User: A binder for the putative septation protein SpoVG from Bacillus mycoides has to cover exposed hydrophobic side chains on the target's strands while accommodating the charged groups and polar loops around them. How does this 77-residue minibinder approach that problem?

Target: MEVTDVRLRRVNTEGRMRAIASITLDHEFVVHDIRVIDGNNGLFVAMPSKRTPDGEFRDIAHPINSNTRSKIQDAVLTEYHRLGELEEVEFEEAGAS

Starting binder: SNYSPSEREAIDLIFILLRVLETLLEESLPPSEARRARRFVRRLRRQVRRLLRNGASIDAIEDLVINHIEAVRAAAQ

Structure prediction before any mutation:
């Protein structure tokens, strides 16, 4: 299983959520609502979950082994940092003019 | 409810983070330990609900749960 596309939107909030992403698996299956979370020692991803009527949360989709978790996290965080770098370049160019 | 929209989002995130923790523990522990891991997360979830009812800082509760996640991630790496 390979992550074949990542689409994400960076968010500017006071909280720890930094982005919301979707991934495409093997060109065939999309998982929405993956969250990029700012932890104390780096970023990580949270898989999508749904609030149940009892106030708990249940995962809609999640990896079941560490290899798959790492593939998803690495793909999402690579795209997150790529978009952050593009925003920094655009800001520096605007400020230089 | 009594929370602002941003506070409700932060509270929802805490419970999402508890799911992240549970999933990470299940991955990093042998199946024989899974019941203990589920029990641990269930107790932590109850503690989180109690802290919220008692008016504890949302940021402090986030830190508590994130610190557990970070510890499990460090042990798995």
């Amino acid at each position: 299983m390979e992550v074949t596309d990542v689409r994400l939107r960076r968010v500017n909030t006071e909280g720890r959520m930094r982005a919301i992403a979707s991934i495409t698996l093997d060109h065939e299956f999309v998982v929405h609502d993956i969250r990029v979370i700012d932890g104390n020692n780096g970023l990580f991803v949270a898989m999508p979950s749904k609030r149940t009527p009892d106030g708990e949360f249940r995962d809609i989709a999640h990896p079941i082994n560490s290899n798959t978790r790492s593939k998803i996290q690495d793909a999402v965080l690579t795209e997150y940092h790529r978009l952050g770098e593009l925003e920094e370049v655009e800001f520096e160019e605007a400020g230089a003019s | 409810s009594n929370y602002s929209p941003s506070e409700r989002e932060a509270i929802d995130l805490i419970f999402i983070l508890l799911r992240v923790l549970e999933t990470l523990l299940e991955e990093s522990l042998p199946p024989s330990e899974a019941r203990r891991a589920r029990r641990f997360v269930r107790r932590l979830r109850r503690q989180v609900r109690r802290l919220l009812r008692n008016g504890a800082s949302i940021d402090a509760i986030e830190d508590l749960v994130i610190n557990h996640i970070e510890a499990v991630r460090a042990a798995a790496q």

Advisor: Its first helix lies across target residues I37, F44, A46 and F57. The second offers arginines to target E56, and the third meets target R16, F44 and the loop from G39 to N41. The structures and all changes in binding are computed by a model that assesses predicted interfaces, not measured. Each trial is compared with the parent sequence, meaning the best design up to that point.

User: What does E70H do in the binder's third helix?

Advisor: Binder E70 hydrogen-bonds to the backbone of target N40 and N41, and to the N41 side chain. With histidine, predicted binding is reduced. The ring bonds to the backbone of target G39 instead, and binder N67 loses its hydrogen bond to target N40, suggesting that glutamate fits this polar loop better.

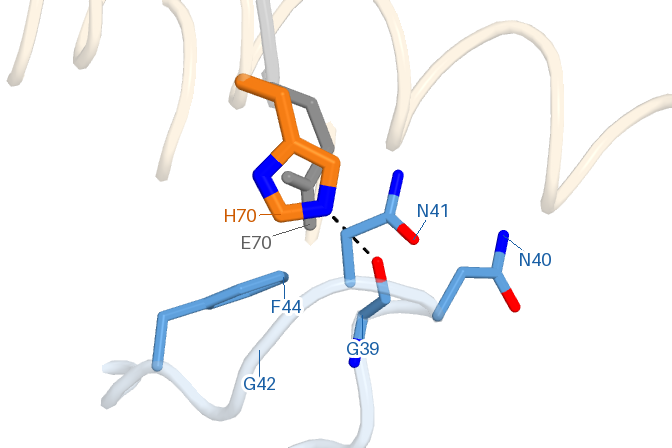
E70H is shown beside target G39, N40 and N41, with the old side chain gray, the new one orange and target residues blue. Dashes in these pictures mark polar contacts in a single prediction; some don't hold up in repeat predictions, and the text doesn't count them.

User: And V20Y, in the first helix?

Advisor: Binder V20 rests against target A46. The substitution is predicted to be damaging. Tyrosine reaches both F44 and A46 on the target, and binder T23 picks up target H62, but the large ring may be awkward to accommodate so close to the strand.

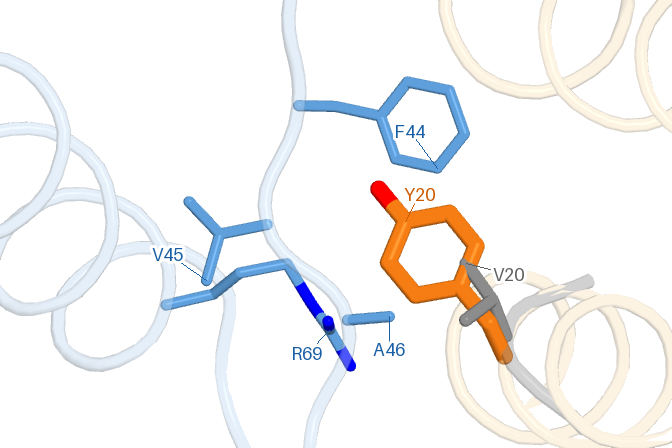
V20Y is shown with target F44, V45, A46 and R69.

User: What happens with I16W?

Advisor: Binder I16, in the first helix, sits against target R35 and F57. The modelled interaction gets much weaker. Tryptophan keeps those partners and adds target P48 and S49, but binder L13 and L17 lose target I37, and binder D12 loses target F57. Its bulk probably disturbs the seating of the helix.

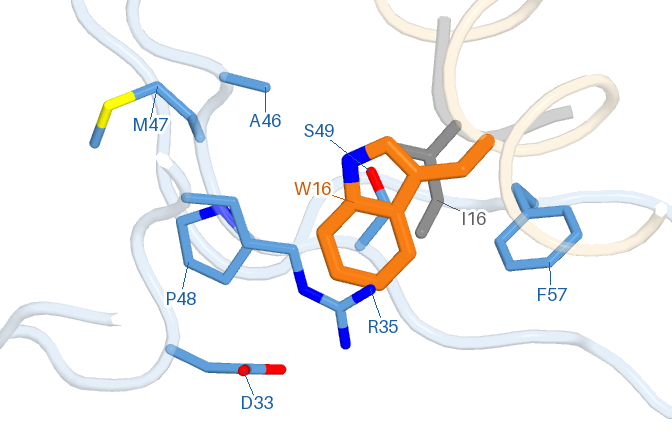
I16W appears among target R35, P48, S49 and F57.

User: How does E70K fare?

Advisor: It replaces the glutamate bonded to target N40 and N41, and comes out far behind in the prediction. Lysine only grazes the loop, and the bond from binder N67 to target N40 disappears, though binder I66 gains target F44. A likely reason is that lysine's side chain cannot accept hydrogen bonds from the loop's amide groups.

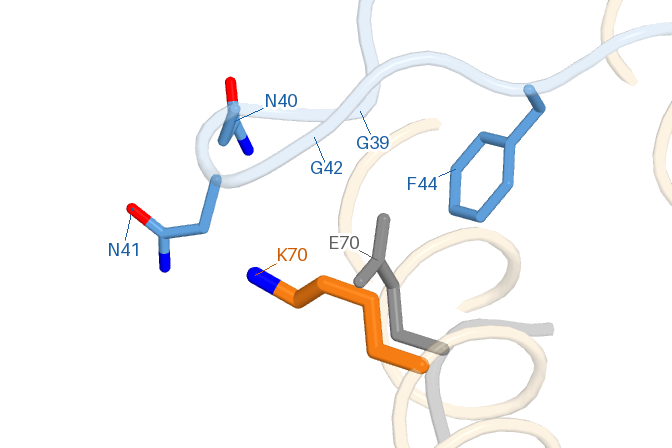
E70K is drawn beside target G39, N40, N41 and F44.

User: What about F15H?

Advisor: Binder F15, in the first helix, lies against target F57. Predicted binding is essentially unchanged. Histidine maintains the contact, so a smaller, more polar ring seems sufficient. Neutral substitutions are not carried forward, and the starting design remains the parent sequence.

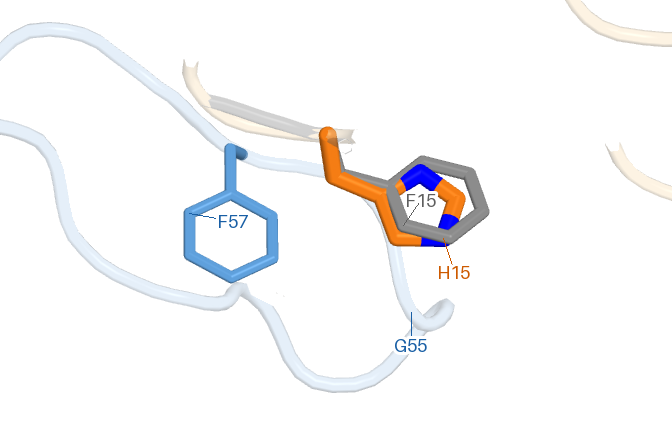
F15H is shown near target G55 and F57.

User: What does E70Y do?

Advisor: This also removes the carboxylate bonded to target N40 and N41, and the predicted effect is negative. Tyrosine lies along target G39 to N41 and hydrogen-bonds to the backbone of N41 and G42. These contacts apparently do not make up for those of glutamate.

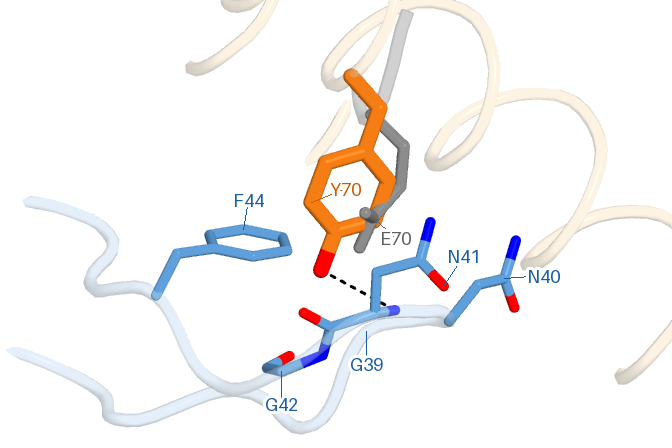
E70Y appears with the target loop from G39 to G42.

User: And E70L?

Advisor: Exchanging the same loop-bonding glutamate for leucine weakens the modelled interaction. Leucine only brushes target N41, while elsewhere binder L13 gains target R16. A hydrocarbon side chain presumably leaves the loop's hydrogen-bond donors without a partner, and E70 stays.

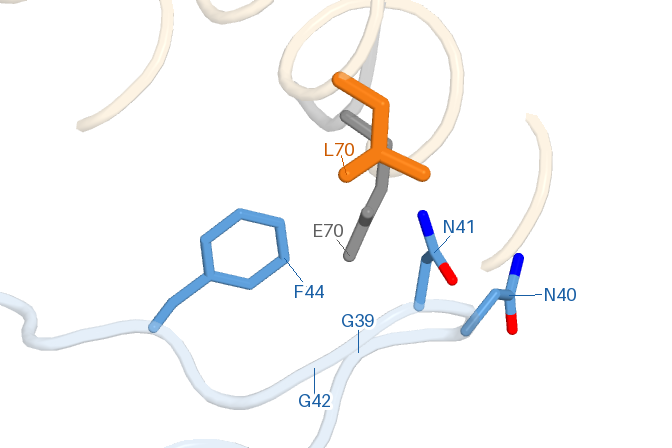
E70L is shown with target N40, N41 and F44.

User: What does R49K do in the second helix?

Advisor: Binder R49 forms a salt bridge with target E56. Lysine is predicted to be tolerated, with no clear gain. The bridge persists, and binder T23 gains contact with target H62. Either positive side chain appears to serve here.

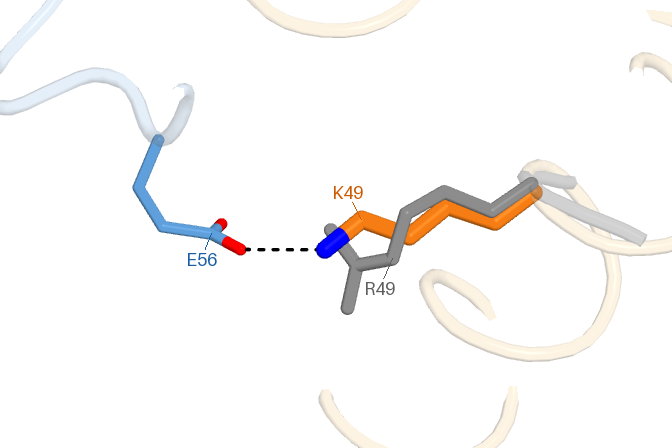
R49K is drawn with target E56.

User: How about E27L?

Advisor: Binder E27, in the first helix, touches target N65 and forms a salt bridge with target R69. Predicted binding is improved, and this variant becomes the parent sequence. Leucine contacts target I64 as well as N65 and R69. Binder V20 and I66 gain target F44, while binder L13 loses target I37 and binder I66 loses target G39. Nonpolar packing here may be worth more than an exposed salt bridge.

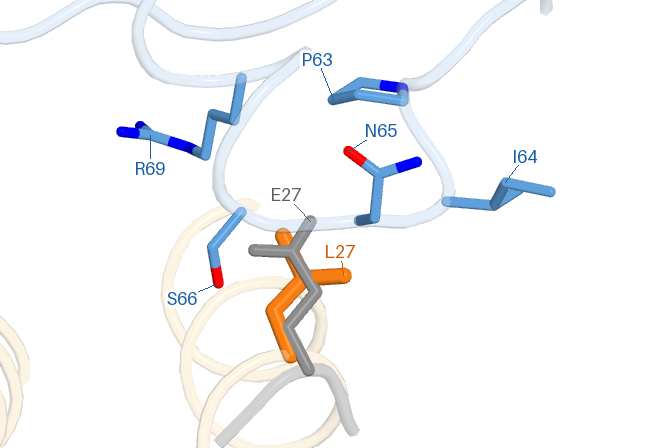
E27L is shown among target I64, N65 and R69.

User: With L27 in place, what does R45Y do?

Advisor: Binder R45, in the second helix, pairs with target E56. The trial comes out about level in the prediction, so arginine stays. Tyrosine finds no lasting partner, and binder R49 and N67 lose hydrogen bonds to target G55 and N40, while binder I66 regains target G39. This salt bridge seems dispensable, perhaps because binder R49 also pairs with target E56.

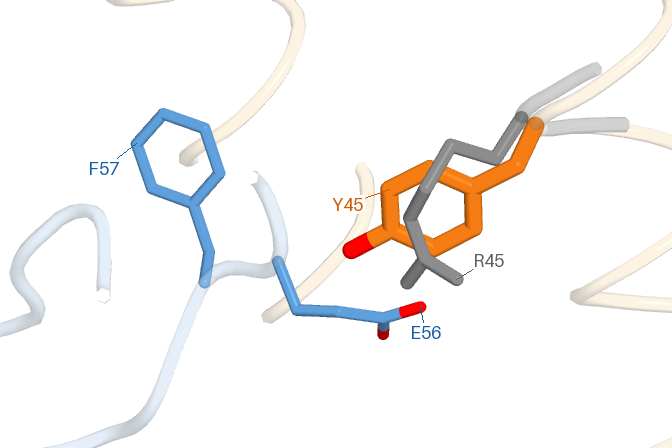
R45Y appears near target E56 and F57.

User: What about V20I?

Advisor: Binder V20 now touches both F44 and A46 on the target. Isoleucine is predicted to be severely damaging. It keeps both contacts, but binder R73 loses target L43 and F44, and binder R49 loses target G55, while binder L13 and I66 gain target I37 and N40. Together with the tyrosine result, this suggests a space sensitive to shape, although the local contacts do not explain why one extra carbon costs so much.

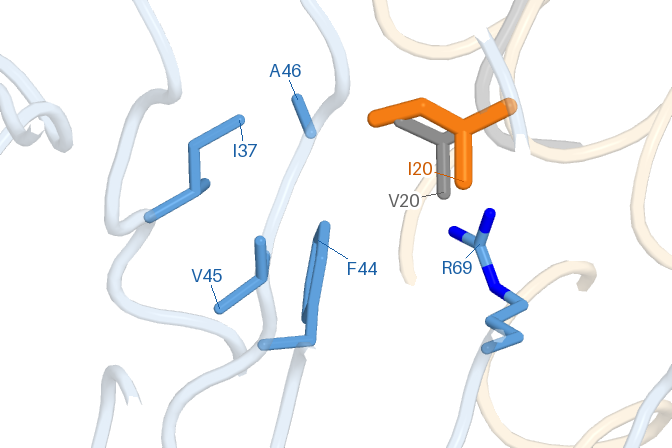
V20I is shown with target I37, F44 and A46.

User: And L27M?

Advisor: Binder L27 nestles against target I64, N65 and R69. Methionine comes out behind in the prediction, so leucine is retained. The same partners remain, but binder I66 loses target F44, while binder R19 adds packing against target D59. The more flexible methionine may fill this patch less snugly.

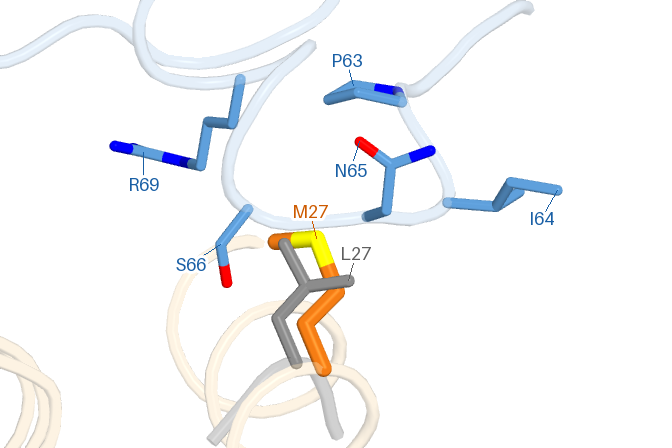
L27M is drawn among target I64, N65 and R69.

User: What does E62Q do?

Advisor: Binder E62, in the third helix, lies against target R16 and forms a salt bridge with it. The predicted effect is neutral, and the parent sequence stands. Glutamine hardly reaches that arginine, binder L13 regains target I37, and binder I66 trades target F44 for G39. Binder D63, which also pairs with target R16, may cover the loss.

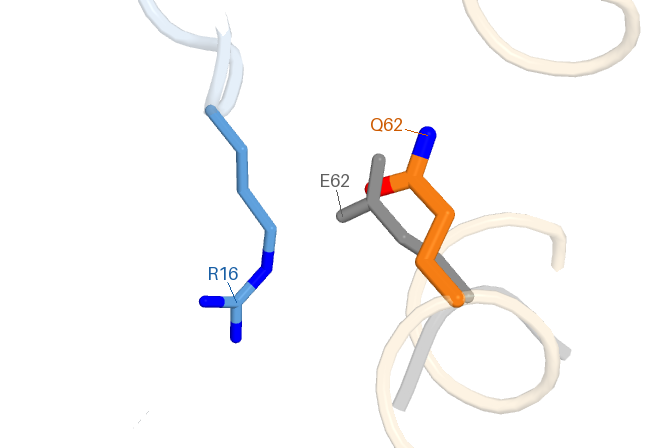
E62Q is shown beside target R16.

User: How does T23R fare?

Advisor: Binder T23, in the first helix, makes only glancing contact with target D59 in this parent sequence. The substitution is predicted to be advantageous and is carried forward alongside L27. Arginine forms a salt bridge with target D59 and leans on target H62, probably because its length spans a gap that threonine leaves open.

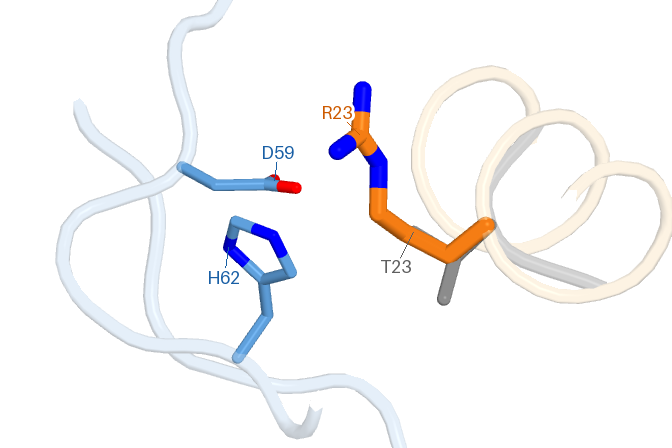
T23R appears with target D59 and H62.

User: What about A34L?

Advisor: Binder A34, in the second helix, has no persistent contact with the target. Predicted binding is about the same, so alanine stays. Leucine finds no partner either, as expected for a position away from the interface.

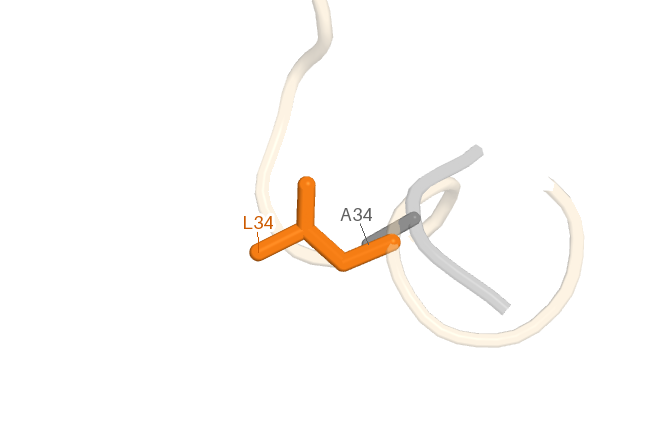
A34L is shown with no target residue near enough to draw.

User: What happens with R23E?

Advisor: Binder R23 pairs with target D59 and touches target H62. Reversing the charge is predicted to be tolerated, though arginine remains in the parent sequence. Glutamate sits near the like charge of target D59, but contacts target P63 and forms a salt bridge with target R69. With both charges within reach, a long side chain of either sign can apparently find a partner.

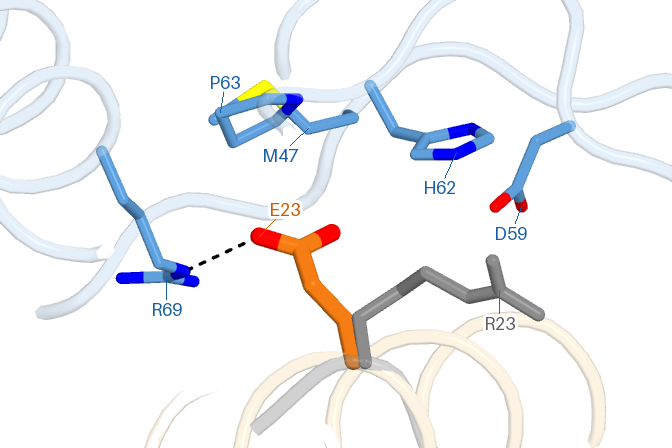
R23E is drawn with target D59, H62, P63 and R69.

User: And R19W?

Advisor: Binder R19, in the first helix, rests on target F57 and pairs with target D59. The modelled interaction holds roughly steady, and the substitution is not kept. Tryptophan lies along target F57, R58 and D59 and hydrogen-bonds to the F57 backbone, while binder R45 loses its bridge to target E56. The broader packing may offset the lost charge pairs.

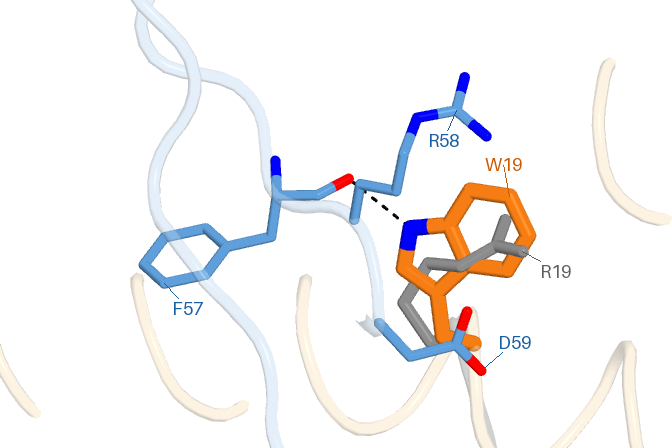
R19W is shown beside target F57, R58 and D59.

User: Which design ranks highest overall?

Advisor: The one carrying E27L and T23R, which comes out far ahead of the starting binder in the prediction and has a confidently modelled interface.

Final binder: SNYSPSEREAIDLIFILLRVLERLLELSLPPSEARRARRFVRRLRRQVRRLLRNGASIDAIEDLVINHIEAVRAAAQ

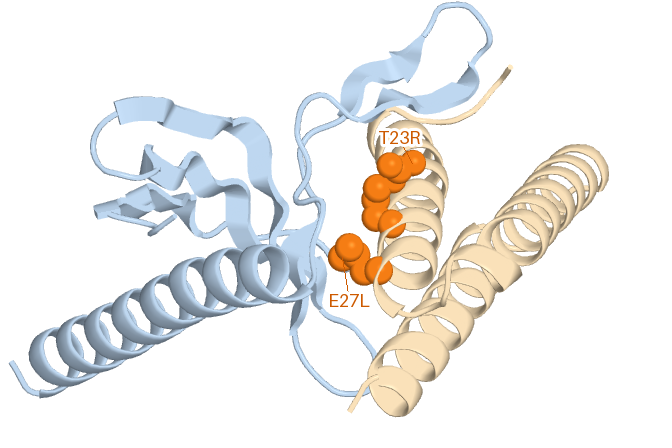
The whole final complex shows the target in pale blue and the binder in pale orange, with the side chains from T23R and E27L as orange spheres.

User: What does this target want from a binder?

Advisor: The predictions favor a first helix with closely fitting aliphatic side chains: I16 against target R35 and F57, V20 against target F44 and A46, and L27 against target I64, N65 and R69. At binder position 23 they favor a long charged residue, with arginine and glutamate about equal. In the third helix, glutamate at position 70 beats every alternative tried, probably by accepting hydrogen bonds from target N40 and N41. Binder L17, I66, I69 and R73 also surround target F44, though no trial tests them.

The predictions are more relaxed about binder positions 15, 19, 34, 45, 49 and 62, each of which accepts the one substitution tried. They argue against tryptophan at 16, tyrosine or isoleucine at 20, glutamate or methionine at 27, and losing the carboxylate at 70, especially to lysine. A larger side chain can add contacts of its own while costing others theirs, so the fit of the whole interface is the better guide to predicted binding.